# Substitutions in a minibinder against a Paenibacillus DinB superfamily protein

The target was a DinB superfamily protein from Paenibacillus.

Target sequence: MRGLEAINTYIGKLEYYSIEQLRYRIRPGTWSIGQVYSHIVDVALEYLDHIEECSASDCKQSQGKTAAGDTLFNAGAFPPVKIKLPEGMEYSPNDVKSKEEHLQDLNQLLEKMRDSDKQIDSIHPDYKLRHGGFGWLNAREWFDLIDMHTRHHLRQLKEIEEYGAK

Starting binder sequence: MSFEESVAEALKEYGPRHVLGLIYEEFIGEKIARRAVKKLRKKRKDDPELMRFLDELEKLIDDYFEMKRRRKRR

Co-folded model of the target and the binder:
């Protein structure tokens, strides 16, 4: 199953991070590597919930993706735009997990993703939930978005690694 | 580069729907998104193309967060 490659990359990288690297922040109010790990799990779980909402839908949606959504899905990736995350966001991913807790969470996520993937073909493709920027997405599109988003954050991990190595 | 300037660059290259998509993917809240728009309107007032993108982005922010508030009240 191709949708798990980014998660497996995170699992592989986790082995080589020290606890100090997981906690390091470039500046106060920015995210640590540990928080990026928590964030990609938080987002993936939300998208799995959206898949379940698509499954529970009894109303077909004729509307589709926005032009931005079409561009994203045709590329299979977020664009290489460098939007910097703002400091002081109200949302703050969990920043106190151990390596073992991160690994457990990632393995549990993979299991949930495998189970979800098996069920998606039974969900009508016109059952959709609205994404703010990318338009109406069906269950398969929400599932595929997990890997795209998770890959997107790899450049953030690289940035934190490079600052911390100085 | 600040968050709001990175938003401005992204608006010019990819348009307001892509930017809104990225804002929501990262769980950036309504207040922070609106603050960036306000800062850019002041800092870049002599850039009419950006002003049009900011007008459009602000409408998208309004629509999305009003929809979210209605969903929570149900």
């Amino acid at each position: 199953m191709r949708g798990l490659e980014a998660i497996n990359t995170y699992i592989g990288k986790l082995e080589y991070y020290s606890i100090e690297q997981l906690r390091y922040r470039i500046r106060p109010g920015t995210w640590s590597i540990g928080q990026v790990y928590s964030h990609i799990v938080d987002v993936a779980l939300e998208y799995l919930d959206h898949i379940e909402e698509c499954s529970a839908s009894d109303c077909k949606q004729s509307q589709g993706k926005t032009a931005a959504g079409d561009t994203l899905f045709n590329a299979g990736a977020f664009p290489p735009v460098k939007i910097k995350l703002p400091e002081g966001m109200e949302y703050s991913p969990n920043d106190v997990k151990s390596k073992e807790e991160h690994l457990q969470d990632l393995n549990q996520l993979l299991e949930k993703m495998r189970d979800s993937d098996k069920q998606i073909d039974s969900i009508h493709p016109d059952y959709k939930l609205r994404h703010g920027g990318f338009g109406w997405l069906n269950a398969r599109e929400w599932f595929d978005l997990i890997d795209m988003h998770t890959r997107h954050h790899l450049r953030q991990l690289k940035e934190i690694e490079e600052y911390g190595a100085k | 580069m600040s968050f709001e300037e990175s938003v401005a660059e992204a608006l010019k290259e990819y348009g307001p729907r892509h930017v809104l998509g990225l804002i929501y993917e990262e769980f950036i809240g309504e207040k922070i998104a609106r603050r960036a728009v306000k800062k850019l309107r002041k800092k870049r007032k002599d850039d009419p193309e950006l002003m049009r993108f900011l007008d459009e982005l602000e409408k998208l922010i309004d629509d999305y967060f009003e929809m979210k508030r209605r969903r929570k009240r149900r």

All structures and outcomes described here were predicted by a model, and none was measured in an experiment.

## Round 1: E26W

Glu26, in the binder's second helix, hydrogen-bonded to target His39 and His153 and lay against Leu85. With tryptophan in its place, predicted binding was essentially unchanged, and the starting design remained the running best. The indole rested against target Trp31, Leu85 and His153, so added packing may have offset the lost hydrogen bonds.

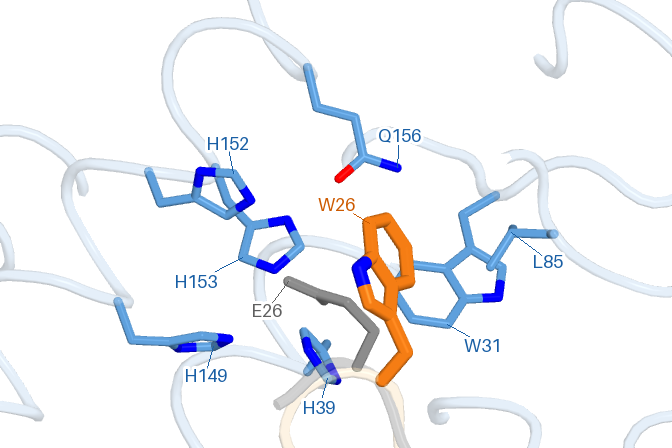
E26W, with the old side chain in gray, the new one in orange, and target residues including Trp31, His39, Leu85 and His153 in blue. These views use one predicted model apiece and draw its polar contacts as dashes; the text goes by what most predictions agree on, which may be fewer bonds.

## Round 2: R17Y

Binder Arg17, early in the second helix, touched target Thr66. Tyrosine improved predicted binding, and R17Y was carried forward. The ring met the same threonine, so the contacts alone did not explain the gain.

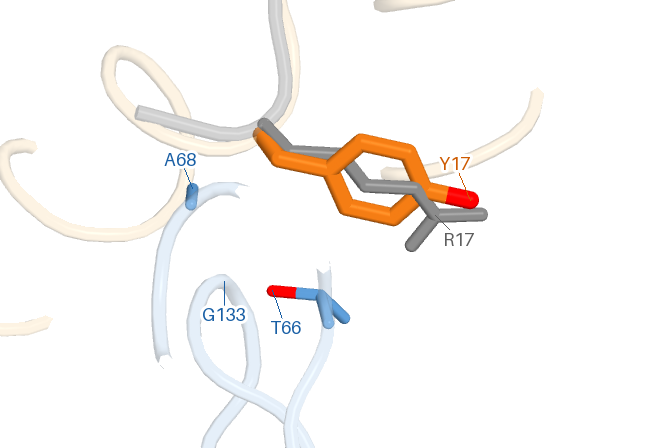
R17Y beside target Thr66, Ala68 and Gly133.

## Round 3: E25L

Glu25, in the binder's second helix, hydrogen-bonded to target Tyr47 and His131, lay against Phe78 and His149, and bonded through its backbone to His39. Predicted binding was reduced by leucine, so the glutamate stayed.

Leu25 made no lasting contact with the target, and neighboring binder Tyr24 lost its hold on target Tyr47, His50 and His131. The carboxylate had probably helped to seat this stretch of helix.

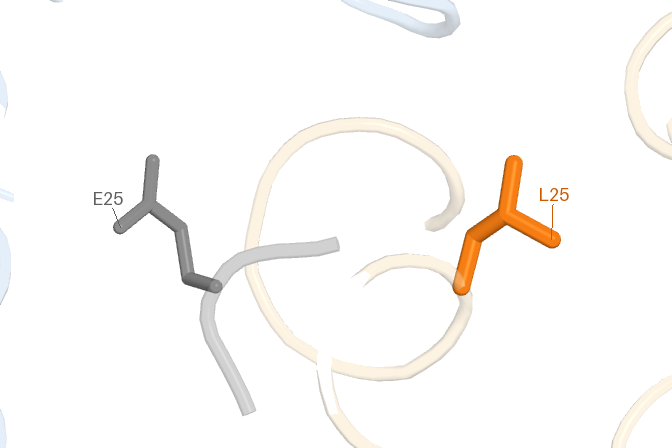
E25L, with the previous binder superimposed on the new pose and no target residue drawn.

## Round 4: L20M

Binder Leu20, also in the second helix, lay over target Gly132 and Gly133. Changing it to methionine improved predicted binding and gave a new running best.

Met20 covered the same glycines, while binder Tyr24 gained contact with target Gly132 and binder Glu25 settled against target His131. Glycines leave the backbone exposed, and a flexible, unbranched side chain may have fitted that surface more closely.

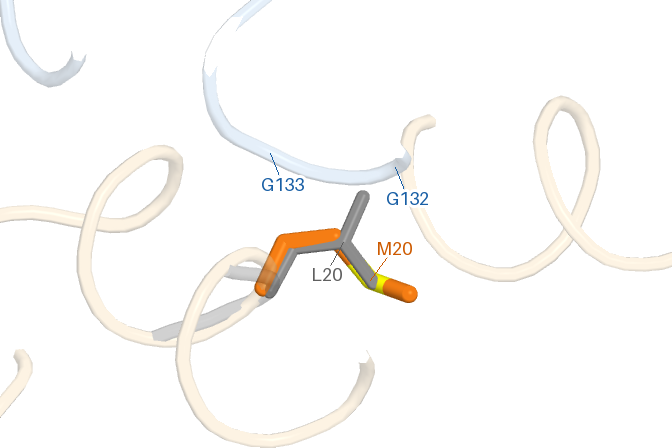
L20M beside target Gly132 and Gly133.

## Round 5: I32L

In the binder's third helix, Ile32 leaned on Pro86 and Met89 of a target loop. Leucine left predicted binding about the same and was not kept. It reached the same partners, suggesting that the branching of the side chain mattered little here.

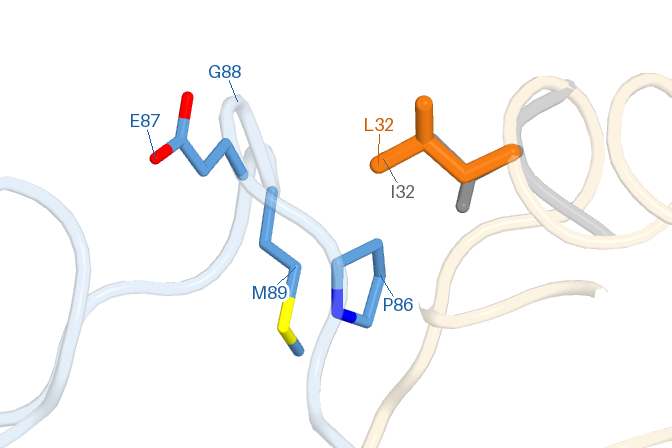
I32L along the target segment from Pro86 to Met89.

## Round 6: F27N

Phe27, in the loop after the binder's second helix, sat against target Val43, Glu46 and Tyr91. The substitution to asparagine reduced predicted binding, and Phe27 was retained.

Asn27 reached only target Tyr91, and binder Glu26 lost its hydrogen bond to target His39. A small amide probably could not cover the surface spanned by the ring or steady the adjacent residue.

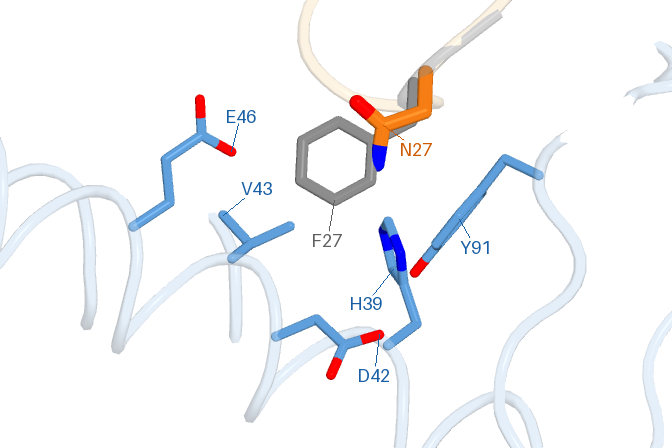
F27N with target His39, Val43, Glu46 and Tyr91.

## Round 7: E25L

Leucine replaced binder Glu25 again, now in the design carrying Met20, where the glutamate hydrogen-bonded to target Tyr47 and His131 and touched Phe78 and His149. Once more predicted binding was reduced, and the running best stood.

This time Leu25 stayed against target Phe78 and His149, but it could form no side-chain hydrogen bonds. Hydrophobic contact apparently could not stand in for the polar interactions.

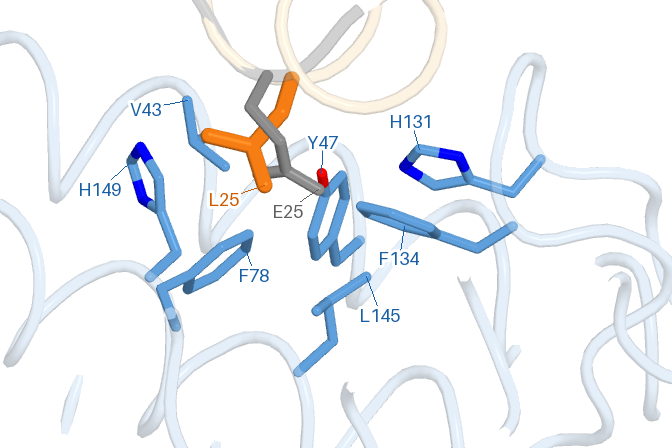
E25L among target Tyr47, Phe78, His131 and His149.

## Round 8: I32E

Binder Ile32, still resting on target Pro86 and Met89, was changed to glutamate. Predicted binding improved, and I32E joined the running best.

Glu32 kept those contacts and added a hydrogen bond to the backbone of target Glu90. Meanwhile, target Leu85 traded its contact with binder Glu26 for one with binder Phe3. The likely advantage was that glutamate could lay its methylenes against the loop while its tip accepted a backbone hydrogen bond.

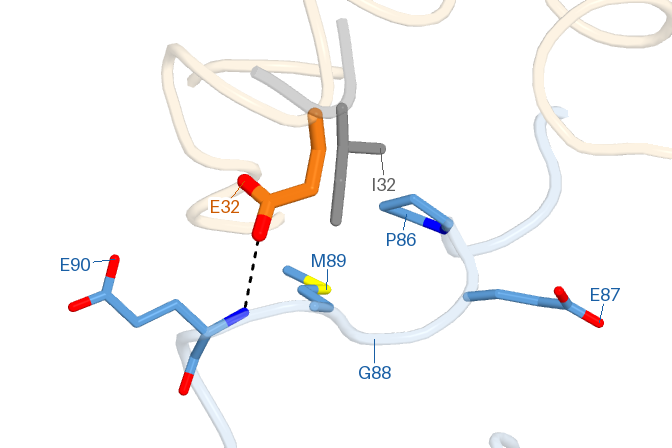
I32E with target Pro86, Met89 and Glu90.

## Round 9: M1R

Met1, at the binder's amino terminus, only grazed target Lys84. Arginine made no appreciable difference to predicted binding and was set aside. The backbone of Arg1 hydrogen-bonded to that lysine, while binder Arg71 lost contact with target Leu129. A bond at a presumably mobile chain end may have been worth little.

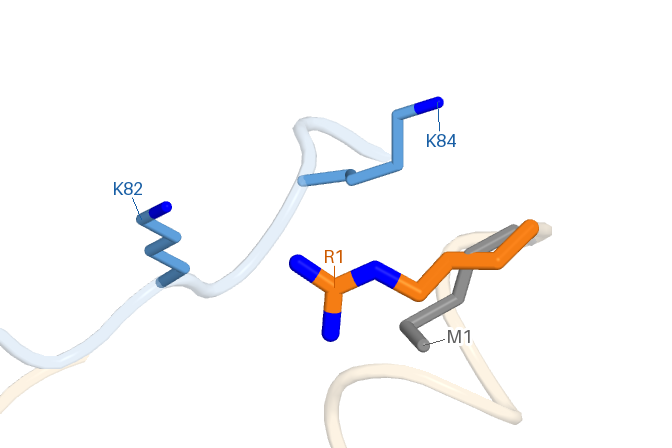
M1R near target Lys82 and Lys84.

## Round 10: M1L

The same binder methionine, with its glancing contact to target Lys84, next became leucine. Predicted binding was effectively unchanged, so Met1 remained. Leu1 likewise just brushed the lysine, and binder Phe3 lost contact with target Ile83. The terminal side chain seemed to contribute little.

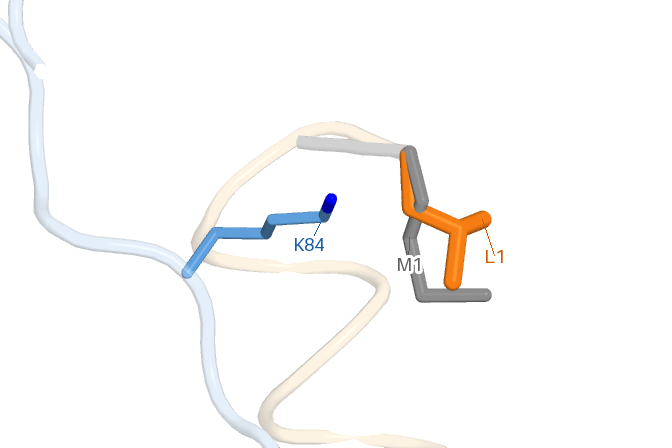
M1L near target Lys84.

## Round 11: D63Q

Asp63, in the binder's fourth helix, formed a salt bridge with target Arg130. With glutamine, predicted binding held steady, and the substitution was not adopted. Gln63 hydrogen-bonded to the same arginine, which suggested that a negative charge was dispensable here.

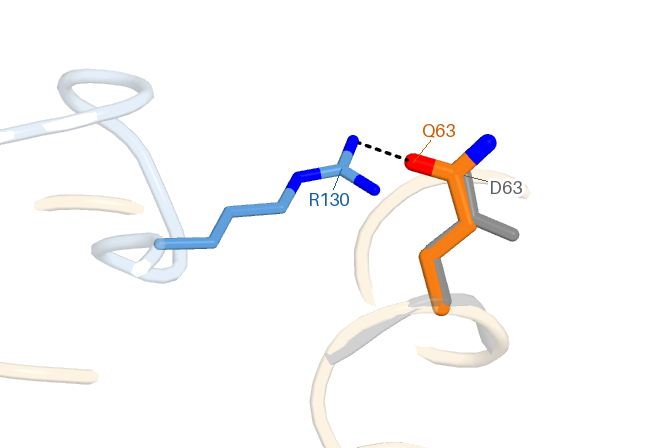
D63Q beside target Arg130.

## Round 12: G21L

Gly21, in the binder's second helix, made only faint contact with target His131, Gly133 and Phe134. Leucine greatly reduced predicted binding, and the glycine was kept.

Leu21 pressed against target Phe78 and Phe134. Binder Tyr17 picked up target Ala68 and Gly133, but binder Tyr24 lost target Gly132. Despite the added contacts, the bulk probably disturbed the seating of the helix, which glycine had allowed to approach closely.

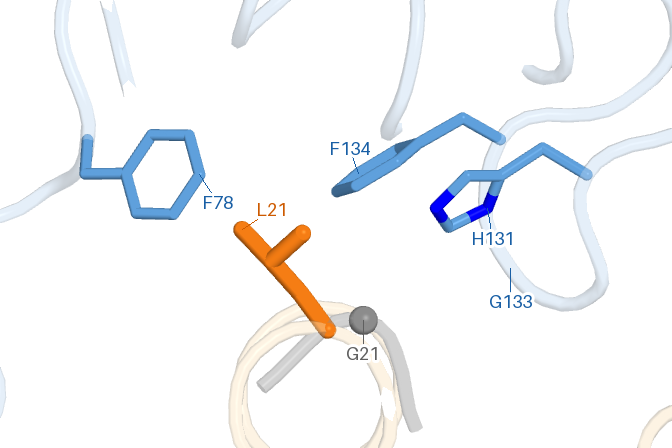
G21L among target Phe78, His131, Gly133 and Phe134.

## Round 13: I28Y

Ile28, in the loop between the binder's second and third helices, nestled against target Pro86 and Met89. Predicted binding was sharply reduced with tyrosine, leaving the running best as it was.

Tyr28 kept those partners, touched target Ile83 and hydrogen-bonded to the backbone of Ile83 and Lys84. However, binder Glu32 lost its bond to the backbone of target Glu90. Accommodating the large ring may have shifted the target loop at a cost that the new bonds did not repay.

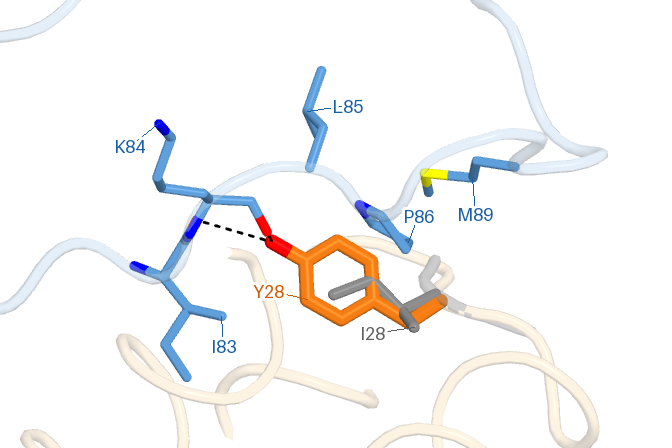
I28Y with target Ile83, Lys84, Pro86 and Met89.

## Round 14: E32R

Binder Glu32 lay against target Pro86 and Met89 and hydrogen-bonded to the backbone of Glu90. Reversing its charge with arginine reduced predicted binding, so Glu32 stayed.

Arg32 ran along target Pro86, Gly88 and Met89 and bonded instead to the backbone of Glu87 and Gly88. Arginine donates hydrogen bonds where glutamate accepts them, and this loop seemed better served by an acceptor directed at target Glu90.

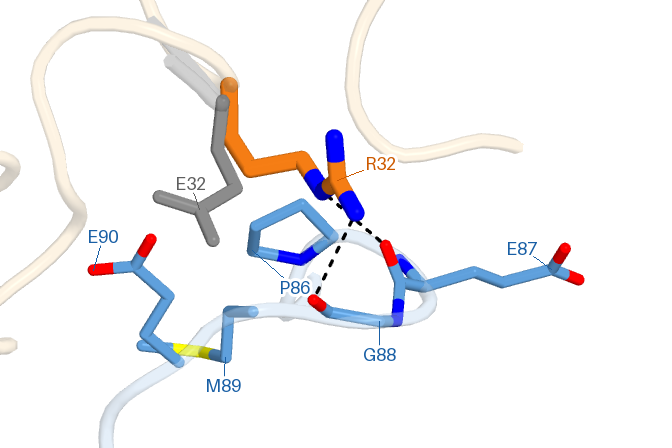
E32R along the target segment from Pro86 to Glu90.

## Round 15: S6V

Ser6, in the binder's first helix, touched target Ile83 and Lys84 and hydrogen-bonded to the lysine's backbone. Valine brought a large reduction in predicted binding and was dropped.

Val6 merely skimmed target Lys82 and Lys84. Binder Phe3 also lost target Ile83, and binder Arg71 lost target Leu129. The hydroxyl had probably pinned the helix to the target loop, although valine's branched bulk may have added to the cost of removing it.

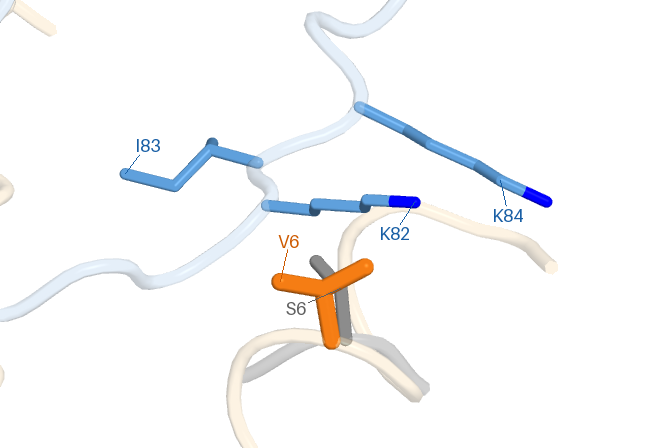
S6V beside target Lys82, Ile83 and Lys84.

## Round 16: D63E

Binder Asp63, paired with target Arg130, was lengthened to glutamate. The result was no real change in predicted binding, and the aspartate remained. Glu63 preserved the salt bridge. Taken with the glutamine variant, this pointed to a position that tolerated differences in both length and charge.

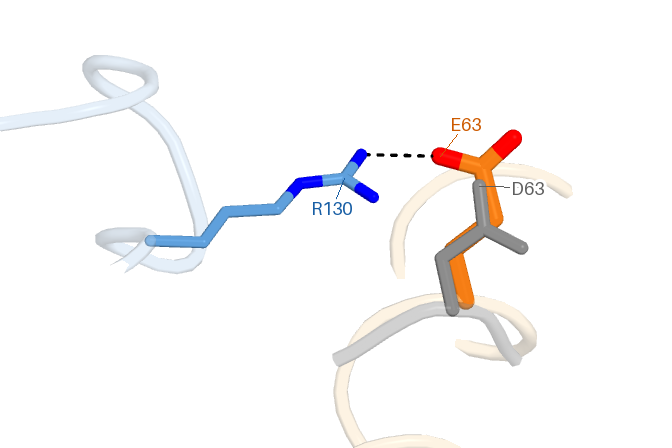
D63E beside target Arg130.

## Round 17: Y24Q

Tyr24, in the binder's second helix, contacted target Tyr47, His131, Gly132 and Trp142 and hydrogen-bonded to His50. Predicted binding was improved by glutamine, and this variant became the running best.

Gln24 lay against target His131 and hydrogen-bonded both to it and to the backbone of Gly132. Elsewhere, binder Glu32 came close to the like charge of target Glu90. Well-placed amide bonds to the target loop may have outweighed both that repulsion and the loss of the ring's broader contacts.

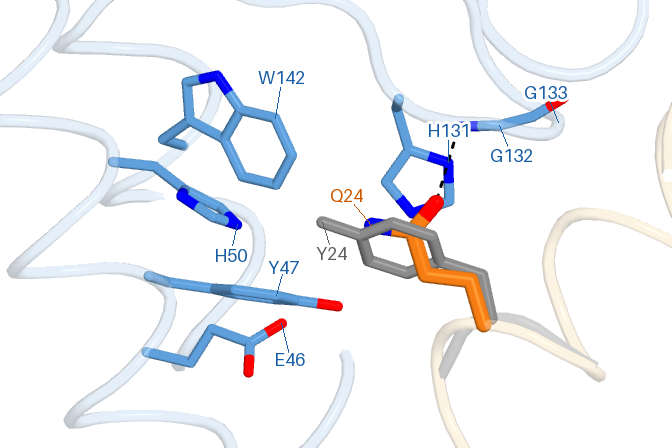
Y24Q among target Tyr47, His50, His131, Gly132 and Trp142.

## Round 18: Y17L

Binder Tyr17 rested on target Thr66. Leucine left predicted binding much as it was, and the tyrosine was retained. Leu17 touched the same threonine, so an aromatic ring appeared unnecessary. The earlier gain at this position may have come from replacing arginine with an uncharged, more hydrophobic side chain.

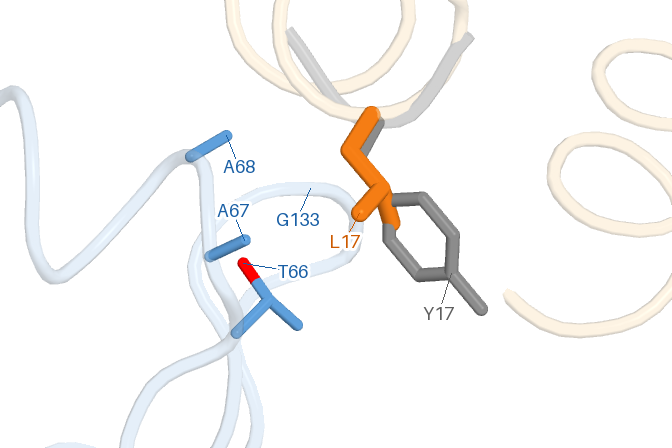
Y17L near target Thr66, Ala67, Ala68 and Gly133.

## The best design

The best design in the series was that of round 17, which carried R17Y, L20M, Y24Q and I32E. Its predicted binding was greatly improved over the start, and its interface was modelled with confidence.

Final binder sequence: MSFEESVAEALKEYGPYHVMGLIQEEFIGEKEARRAVKKLRKKRKDDPELMRFLDELEKLIDDYFEMKRRRKRR

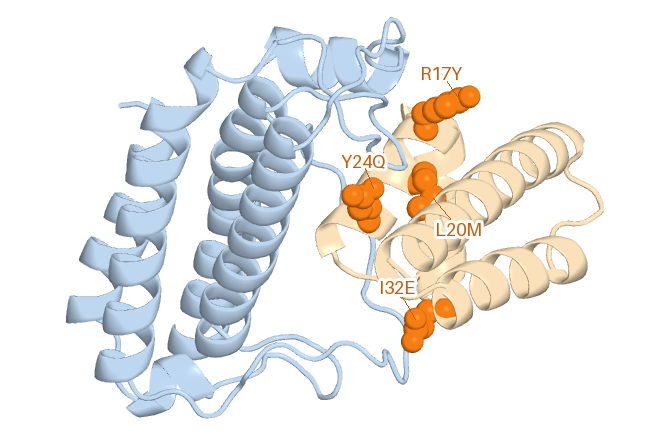
The whole final complex, with the target in pale blue, the binder in pale orange and the side chains that differ from the start as orange spheres.

## What this target wants from a binder

The predictions favored a closely seated second helix with specific polar contacts. That meant glutamate at binder position 25, bonding to target Tyr47 and His131, and glutamine at 24, bonding to target His131 and Gly132. Around them, the favored binder residues were glycine at 21, flexible methionine at 20, and uncharged tyrosine or leucine at 17. Just past the helix, phenylalanine at 27 covered target Val43, Glu46 and Tyr91.

Along the target loop from Ile83 to Glu90, the predictions favored serine at binder position 6 and glutamate at 32, each bonding to the target backbone, with compact, hydrophobic isoleucine at 28. Binder positions 1, 26 and 63 tolerated the substitutions tried.

The predictions argued against added bulk at binder positions 21 and 28, aliphatic replacements at 6 and 25, a small polar residue at 27, and arginine at 32. Extra contacts alone were a poor guide, since Leu21 and Tyr28 each gave the binder more of them and each greatly reduced predicted binding.